User: The target is ribose-5-phosphate isomerase B: MKIAMACDHGGFHLKEHIKKYLEDKGIEVVDHGTYSEDSVDYPDYAAKLCEDITSGASGAQKGILICGTGIGISIAANKCKGIRAALCGDVFSAKMSREHNNANVLCMGERVLGVGLAEMITDAWLETEFAGGRHERRVNKIMDLEAK

The starting nanobody, numbered sequentially along its chain, is: QVQLVESGGGLVQTGGSLRLSCAASGRSISDFTMGWFRQAPGKEREFVSSIGFRGLVAFYANSVKGRFTISRDNAKNTVYLQMNSLKAEDTAVYYCAALSKILGPFQEESYIDYWGQGTQVTVSS

The two are predicted to dock like this:
Amino acid sequence: MKIAMACDHGGFHLKEHIKKYLEDKGIEVVDHGTYSEDSVDYPDYAAKLCEDITSGASGAQKGILICGTGIGISIAANKCKGIRAALCGDVFSAKMSREHNNANVLCMGERVLGVGLAEMITDAWLETEFAGGRHERRVNKIMDLEAK
Amino acid sequence: QVQLVESGGGLVQTGGSLRLSCAASGRSISDFTMGWFRQAPGKEREFVSSIGFRGLVAFYANSVKGRFTISRDNAKNTVYLQMNSLKAEDTAVYYCAALSKILGPFQEESYIDYWGQGTQVTVSS
């Protein structure tokens, strides 16, 4: 499994923590930055990660974006064609975003989540498969909004 | 249909440089993830580099990282591979490759939609 990750400066420490957590579990991480606490613009990092997963350039098909609250980076990600980004603050939302909404990007807030909860959200999000069926029809309607 | 034509190959000494070009026709490369594979004699064709639709992201095989740079010019419908600090093991036929959006990982050649004819790069000591 290969997972793309990116963050702004406000999500840098959580991104580094989750990256190590995933690598310790044998998951390959494609890290798009940022790489320090120096101030950066989160839409640039959302764009990099979103291009990677929609283009197949690294082979990663899912990604994790982190900023201070997760909100801004989730808004930016959802402006990218082909992206279904879910801002998750709890394990149930993480599971449902995969199972029902086929989210391909998880968003989290470093100032919102403790590291233990962030690990549990990440685990649930990565372990849950899309259910398909009636949910696929609704996801297709979401994607149709981009074409209009 | 897209046609891809590579150029810029040739004979170069170890430590030298070459710049490969891949000119596309038929469709705009802005619709494609572009990249390069190579095949040395008696070996399987292997991934070298890829670049996303807008050029925001680029990836490299470990064997070429730091020495090769991929770039794209969508206005000229061309992709480039700048190869520096060339080594004997870089000797191969280099192929330009194009993958349309959301079909699969570029690194797996079975997903590639279009291939160029290849250009020979030979690195001598």

Model: The structures and binding effects described here, however plausible, are computed rather than measured.

User: The first step is L103→F in the binder's CDR3, where leucine makes no steady target contact. Is the variant going to bind worse?

Model: No, it is predicted to bind better, and becomes the working design. F103 lies against target I53, T54 and G82, while its backbone hydrogen-bonds to Q61 and the T54 backbone. The ring may help seat the loop.

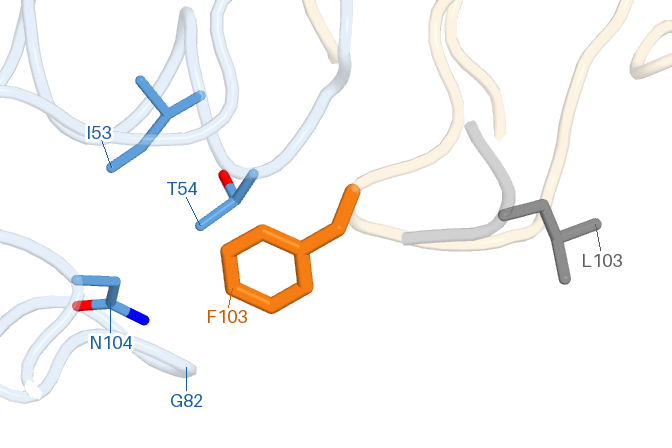
L103→F near target I53, T54, G82 and N104, with the old binder overlaid on the new pose (old side chain gray, new orange, target blue). These views use one predicted model apiece and draw its polar contacts as dashes; the text goes by what most predictions agree on, which may be fewer bonds.

User: Binder S50 touches target A57 and hydrogen-bonds to its backbone. Does S50→Q bind less or more avidly than the working design?

Model: Far less avidly, by prediction. Glutamine bonds to the target's S55 backbone instead, and binder T33 loses its hold on S55. The longer side chain probably crowds its neighbour out.

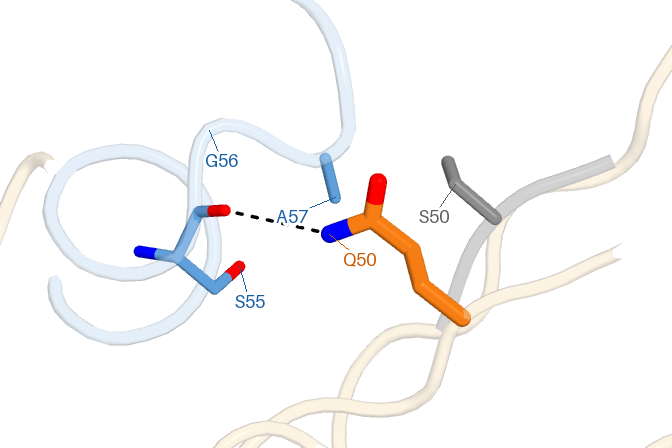
S50→Q beside target S55, G56 and A57.

User: Binder G52 only grazes target E51, S55 and A57. How does G52→D affect the bound state?

Model: It is predicted to be greatly destabilised. No reliable pose emerges, so the new contacts are unknown. Aspartate may lack room, and target E51 could repel its charge.

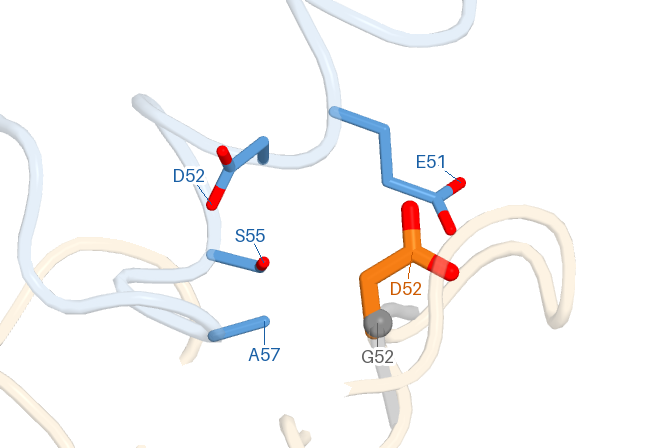
G52→D overlaid on the earlier pose, with target E51, D52, S55 and A57.

User: Binder R54 meets target E51 through a salt bridge and a backbone hydrogen bond. Would R54→S hold on more firmly?

Model: Yes, more firmly in the model, so it is carried forward. Serine keeps the backbone bond and replaces the salt bridge with a hydrogen bond. The binder's F53 backbone also bonds to E51, while that of V57 lets go. A short polar side chain may fit the loop more closely around the carboxylate.

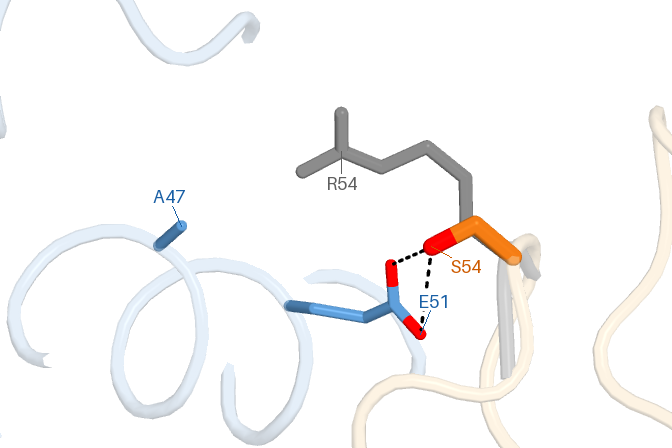
R54→S with target A47 and E51.

User: Binder I102 rests on target T54. Is I102→R going to bind worse?

Model: Yes, predicted binding is worse. Arginine finds no lasting contact, and binder F103 loses target I53 and both backbone hydrogen bonds. Isoleucine's nonpolar contact probably braces this stretch of CDR3.

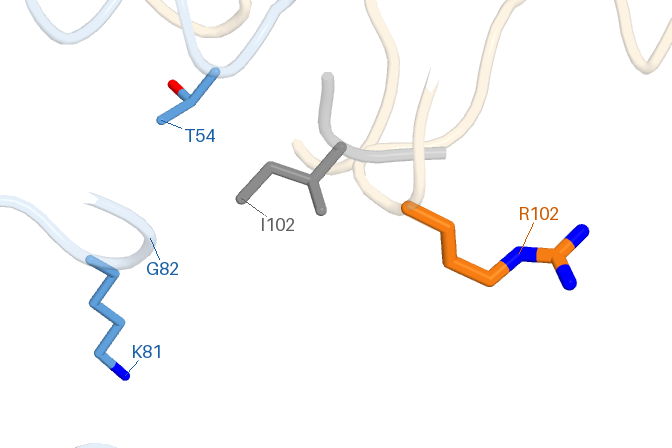
I102→R near target T54, K81 and G82.

User: Binder L56 touches target A47 and E51, and its backbone bonds to E51. Does L56→I bind less or more avidly?

Model: About equally avidly, as computed, so leucine stays. Isoleucine touches the same residues plus target K48 but loses the backbone bond, changes that may offset each other.

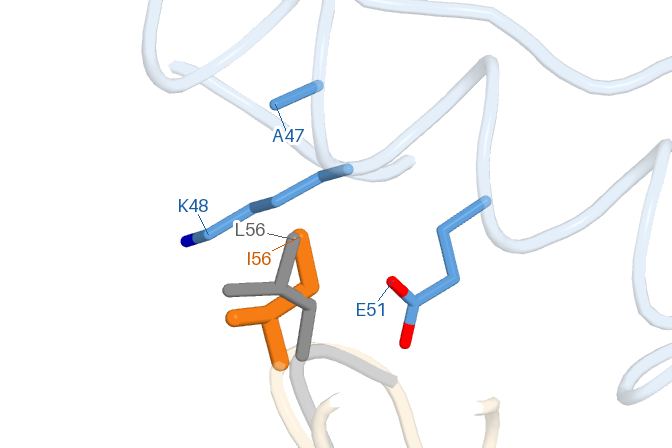
L56→I beside target A47, K48 and E51.

User: Binder F103 now contacts target I53, T54, G82 and N104, with backbone bonds to T54 and Q61. What does the reversion F103→L do to the bound state?

Model: It destabilises the modelled complex. Leucine touches only T54 and makes neither bond, again suggesting that it seats the loop less well.

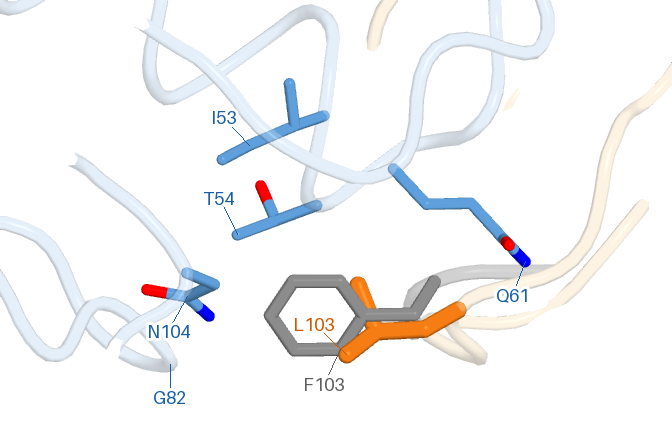
F103→L with target I53, T54, Q61, G82 and N104.

User: Starting from those same phenylalanine contacts, would F103→M give a firmer hold?

Model: No, a weaker hold is expected. Methionine retains both backbone bonds and touches target I53, T54 and N104, but misses G82. The bonds alone seem insufficient, and a flexible chain may fit this surface less well than a ring.

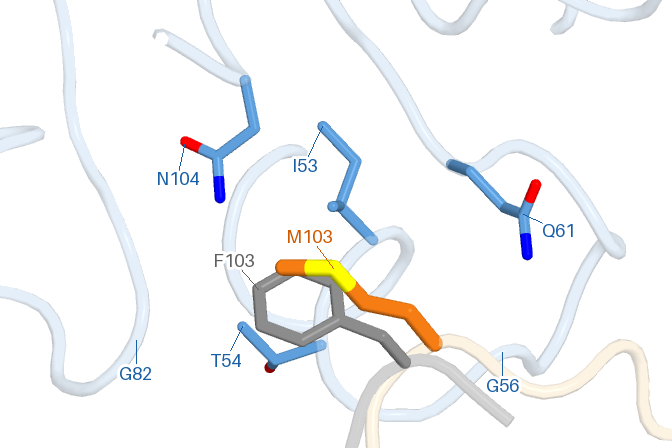
F103→M among target I53, T54, G56, Q61, G82 and N104.

User: Binder V57 nestles against target H32, K48, E51 and D52. Will V57→W bind worse?

Model: Yes, far worse by prediction, with no trustworthy pose to inspect. Tryptophan is probably too large for the space valine occupies.

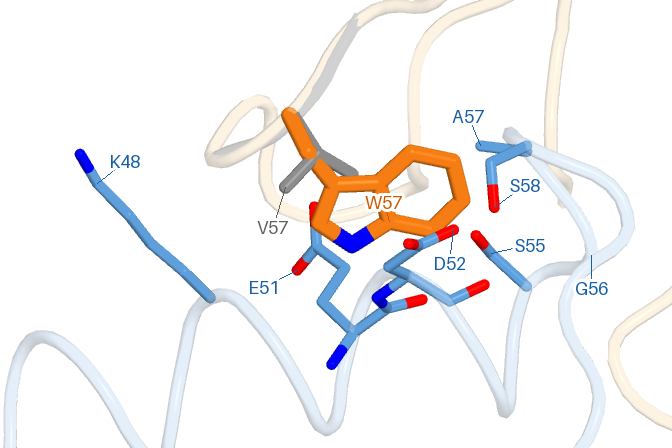
V57→W overlaid on the earlier pose, with target K48, E51, D52 and S55 through S58.

User: Back at binder L56, which lies against target A47 and E51, does L56→H bind less or more avidly?

Model: Less avidly, in the model. Histidine merely brushes E51, binder G55 loses its backbone bond to E51, and binder V57 parts from target H32. Since isoleucine is tolerated, an aliphatic side chain seems to support this loop better than a polar ring.

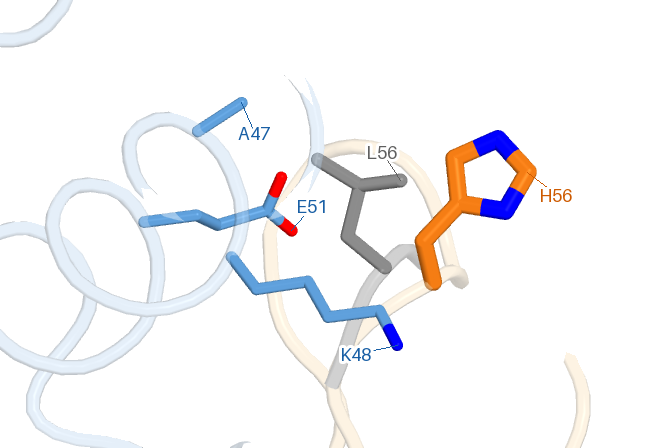
L56→H near target A47, K48 and E51.

User: Binder F53 covers target E51, T54 and S55, with a backbone bond to E51. How would you characterise the impact of F53→Y?

Model: The predicted stability is about the same, so phenylalanine stays. Tyrosine keeps the E51 and S55 contacts and hydrogen-bonds to T54, but binder F59 loses target V30, H32 and D52. The gain and losses may cancel.

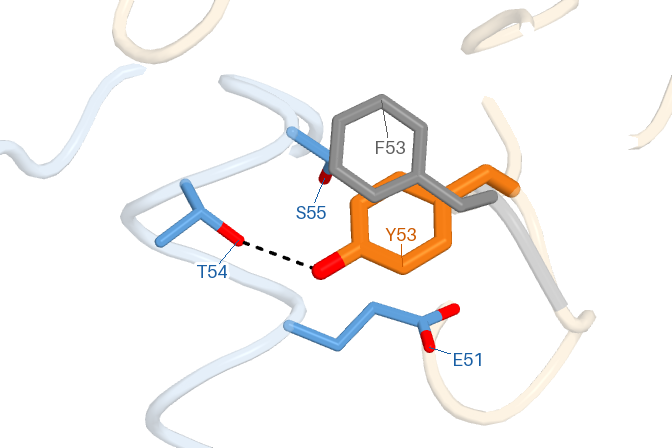
F53→Y beside target E51, T54 and S55.

User: Binder G104 just skims target S55 and G56. With G104→V, would the binder hold on more firmly?

Model: Yes, a firmer hold is predicted, and the substitution joins the working design. Valine itself only brushes target S55, G56 and Q61. However, binder F103 gains target I83, binder P105 meets G59, and binder Q107 shifts its hydrogen bond from the S58 backbone to that of A57. The benefit looks indirect, perhaps from restricting a flexible loop.

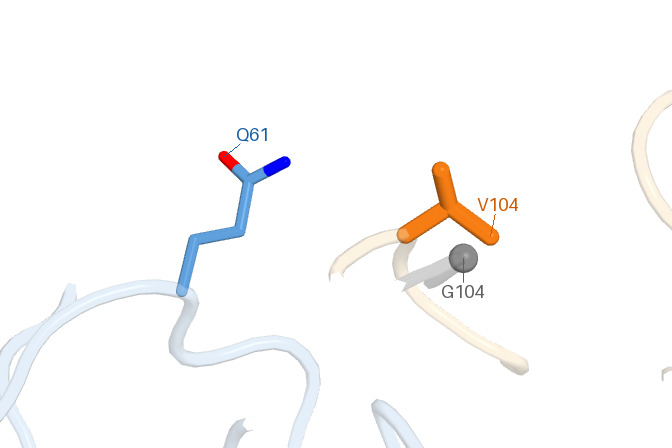
G104→V with target Q61.

User: Binder T33, in CDR1, touches target S55 and hydrogen-bonds to its backbone. Is T33→V going to bind worse?

Model: Yes, computed binding is far worse. Valine still touches S55 but lacks the bond, while binder S50 and P105 lose their packing against target A57 and G59, respectively. A methyl in place of the hydroxyl may sit badly against the polar backbone.

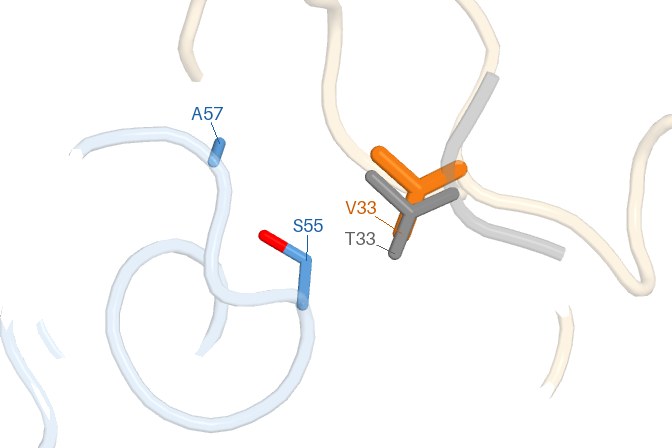
T33→V near target S55 and A57.

User: Binder G55 bonds to target E51 through its backbone. Does G55→Y bind less or more avidly?

Model: Much less avidly, the prediction says. Tyrosine keeps the bond and lies against target A47, K48 and E51, but binder L56 loses its packing on A47 and E51, and binder F53 leaves T54. The ring apparently gains contacts at its neighbours' expense.

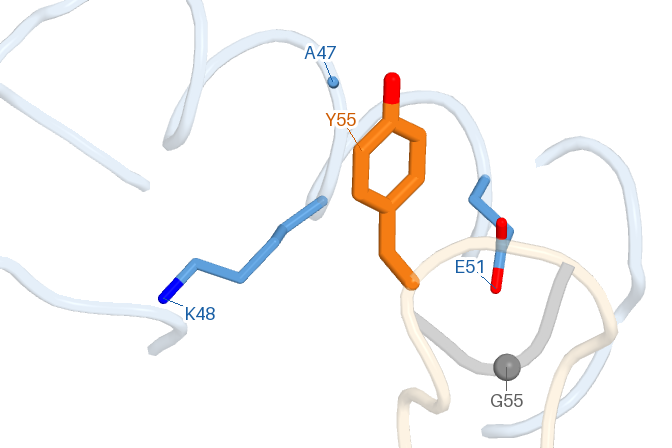
G55→Y beside target A47, K48 and E51.

User: Binder F103 now spans target I53, T54, G82, I83 and N104, alongside its backbone bonds. How does F103→G affect the bound state?

Model: Its modelled stability is roughly unaltered, and phenylalanine stays. Glycine preserves the bonds to T54 and Q61, but the ring's packing disappears and binder F59 loses target V30, H32 and D52. The contacts do not explain why this costs so little.

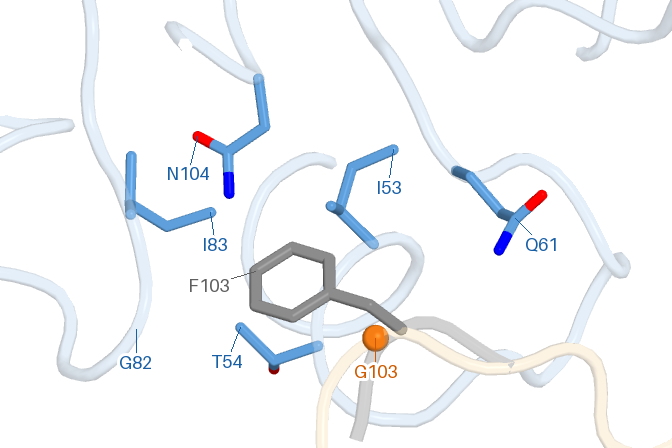
F103→G with target I53, T54, Q61, G82, I83 and N104.

User: Returning to binder T33 and its hydrogen bond to target S55, would T33→A grip more firmly?

Model: No, it is expected to grip about as firmly as before, so threonine remains. Alanine touches S55 without the bond and disturbs no other contacts. The bond therefore seems dispensable, and valine's penalty more likely comes from misplaced nonpolar bulk.

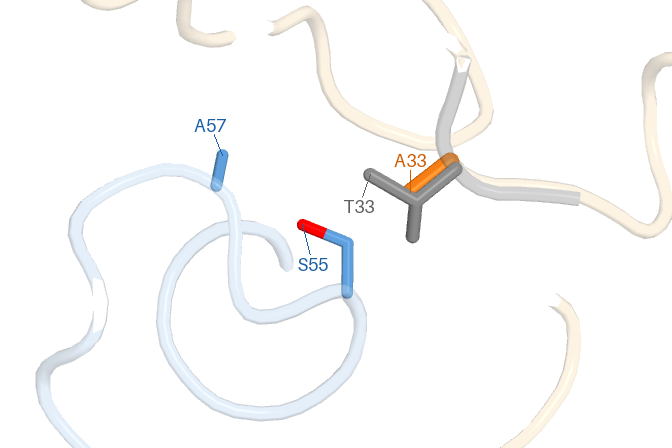
T33→A beside target S55 and A57.

User: Binder F53 still rests on target E51, T54 and S55. Will F53→L bind worse?

Model: Yes, it is predicted to be worse. Leucine hardly reaches E51 and S55, and the backbone bond to E51 is gone. As tyrosine is tolerated, this patch of helix seems to favor a broad aromatic face.

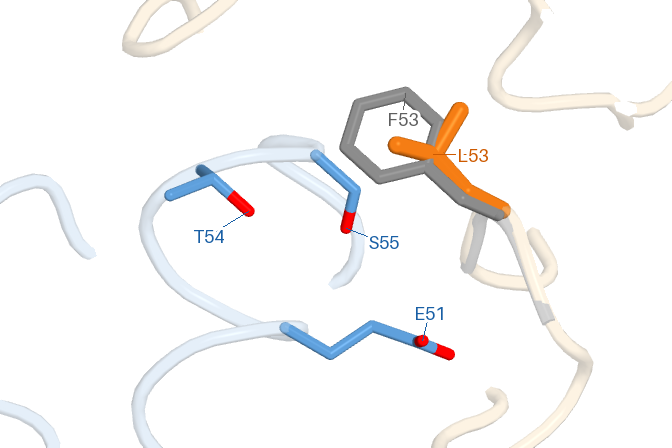
F53→L near target E51, T54 and S55.

User: F103→V replaces the binder ring lying on target I53, T54, G82, I83 and N104. Does it bind less or more avidly?

Model: Less avidly, as modelled. Valine keeps both backbone bonds but packs only against I53 and Q61. Lost packing cannot be the whole reason, given glycine's result; an ill-fitting side chain may cost more than having none.

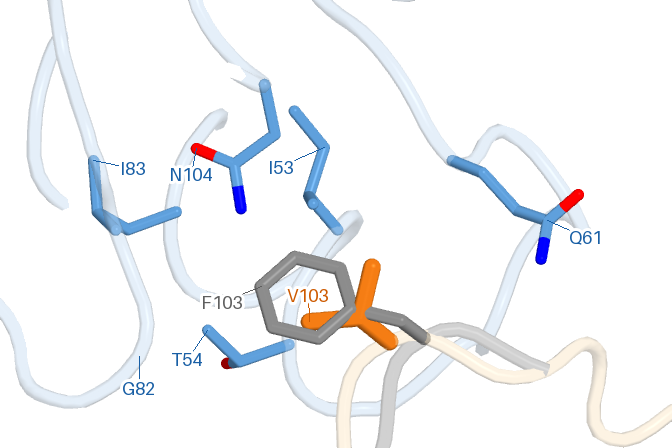
F103→V among target I53, T54, Q61, G82, I83 and N104.

User: Which design comes out best overall?

Model: The one carrying L103→F, R54→S and G104→V, which has a confidently modelled interface and is predicted to bind far better than the start: QVQLVESGGGLVQTGGSLRLSCAASGRSISDFTMGWFRQAPGKEREFVSSIGFSGLVAFYANSVKGRFTISRDNAKNTVYLQMNSLKAEDTAVYYCAALSKIFVPFQEESYIDYWGQGTQVTVSS

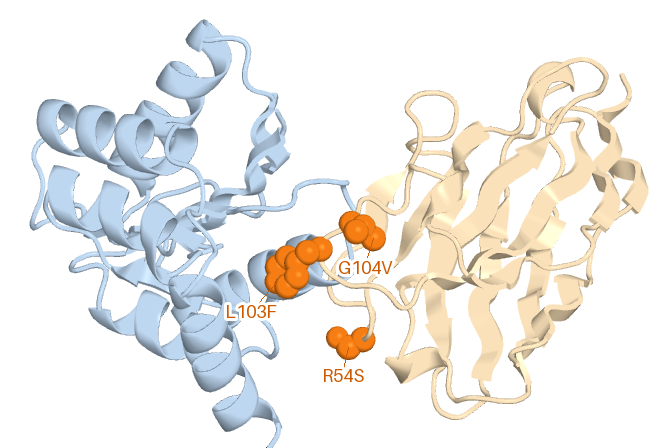
The final complex, with the target pale blue, the binder pale orange and the side chains from R54→S, L103→F and G104→V as orange spheres.

User: What does this target want from a binder?

Model: The predictions favor a CDR2 that surrounds target E51 with backbone hydrogen bonds from binder positions 53 to 56. They favor an aromatic ring at 53, serine over arginine at 54 and an aliphatic side chain at 56, with V57 and F59 lying against target H32 and D52.

In CDR3, they favor I102 on target T54, backbone bonds from position 103 to target T54 and Q61, and valine over glycine at 104. Phenylalanine at 103 outperforms leucine, methionine and valine, although glycine roughly matches it with V104 present. Binder P105, F106 and Q107 hold the target loop from G56 to G59, though their own preferences are untested.

Binder position 33 accepts threonine or alanine, but not valine. The other large predicted losses come from glutamine at 50, aspartate at 52, tyrosine at 55 and tryptophan at 57, so the predictions favor keeping those positions small.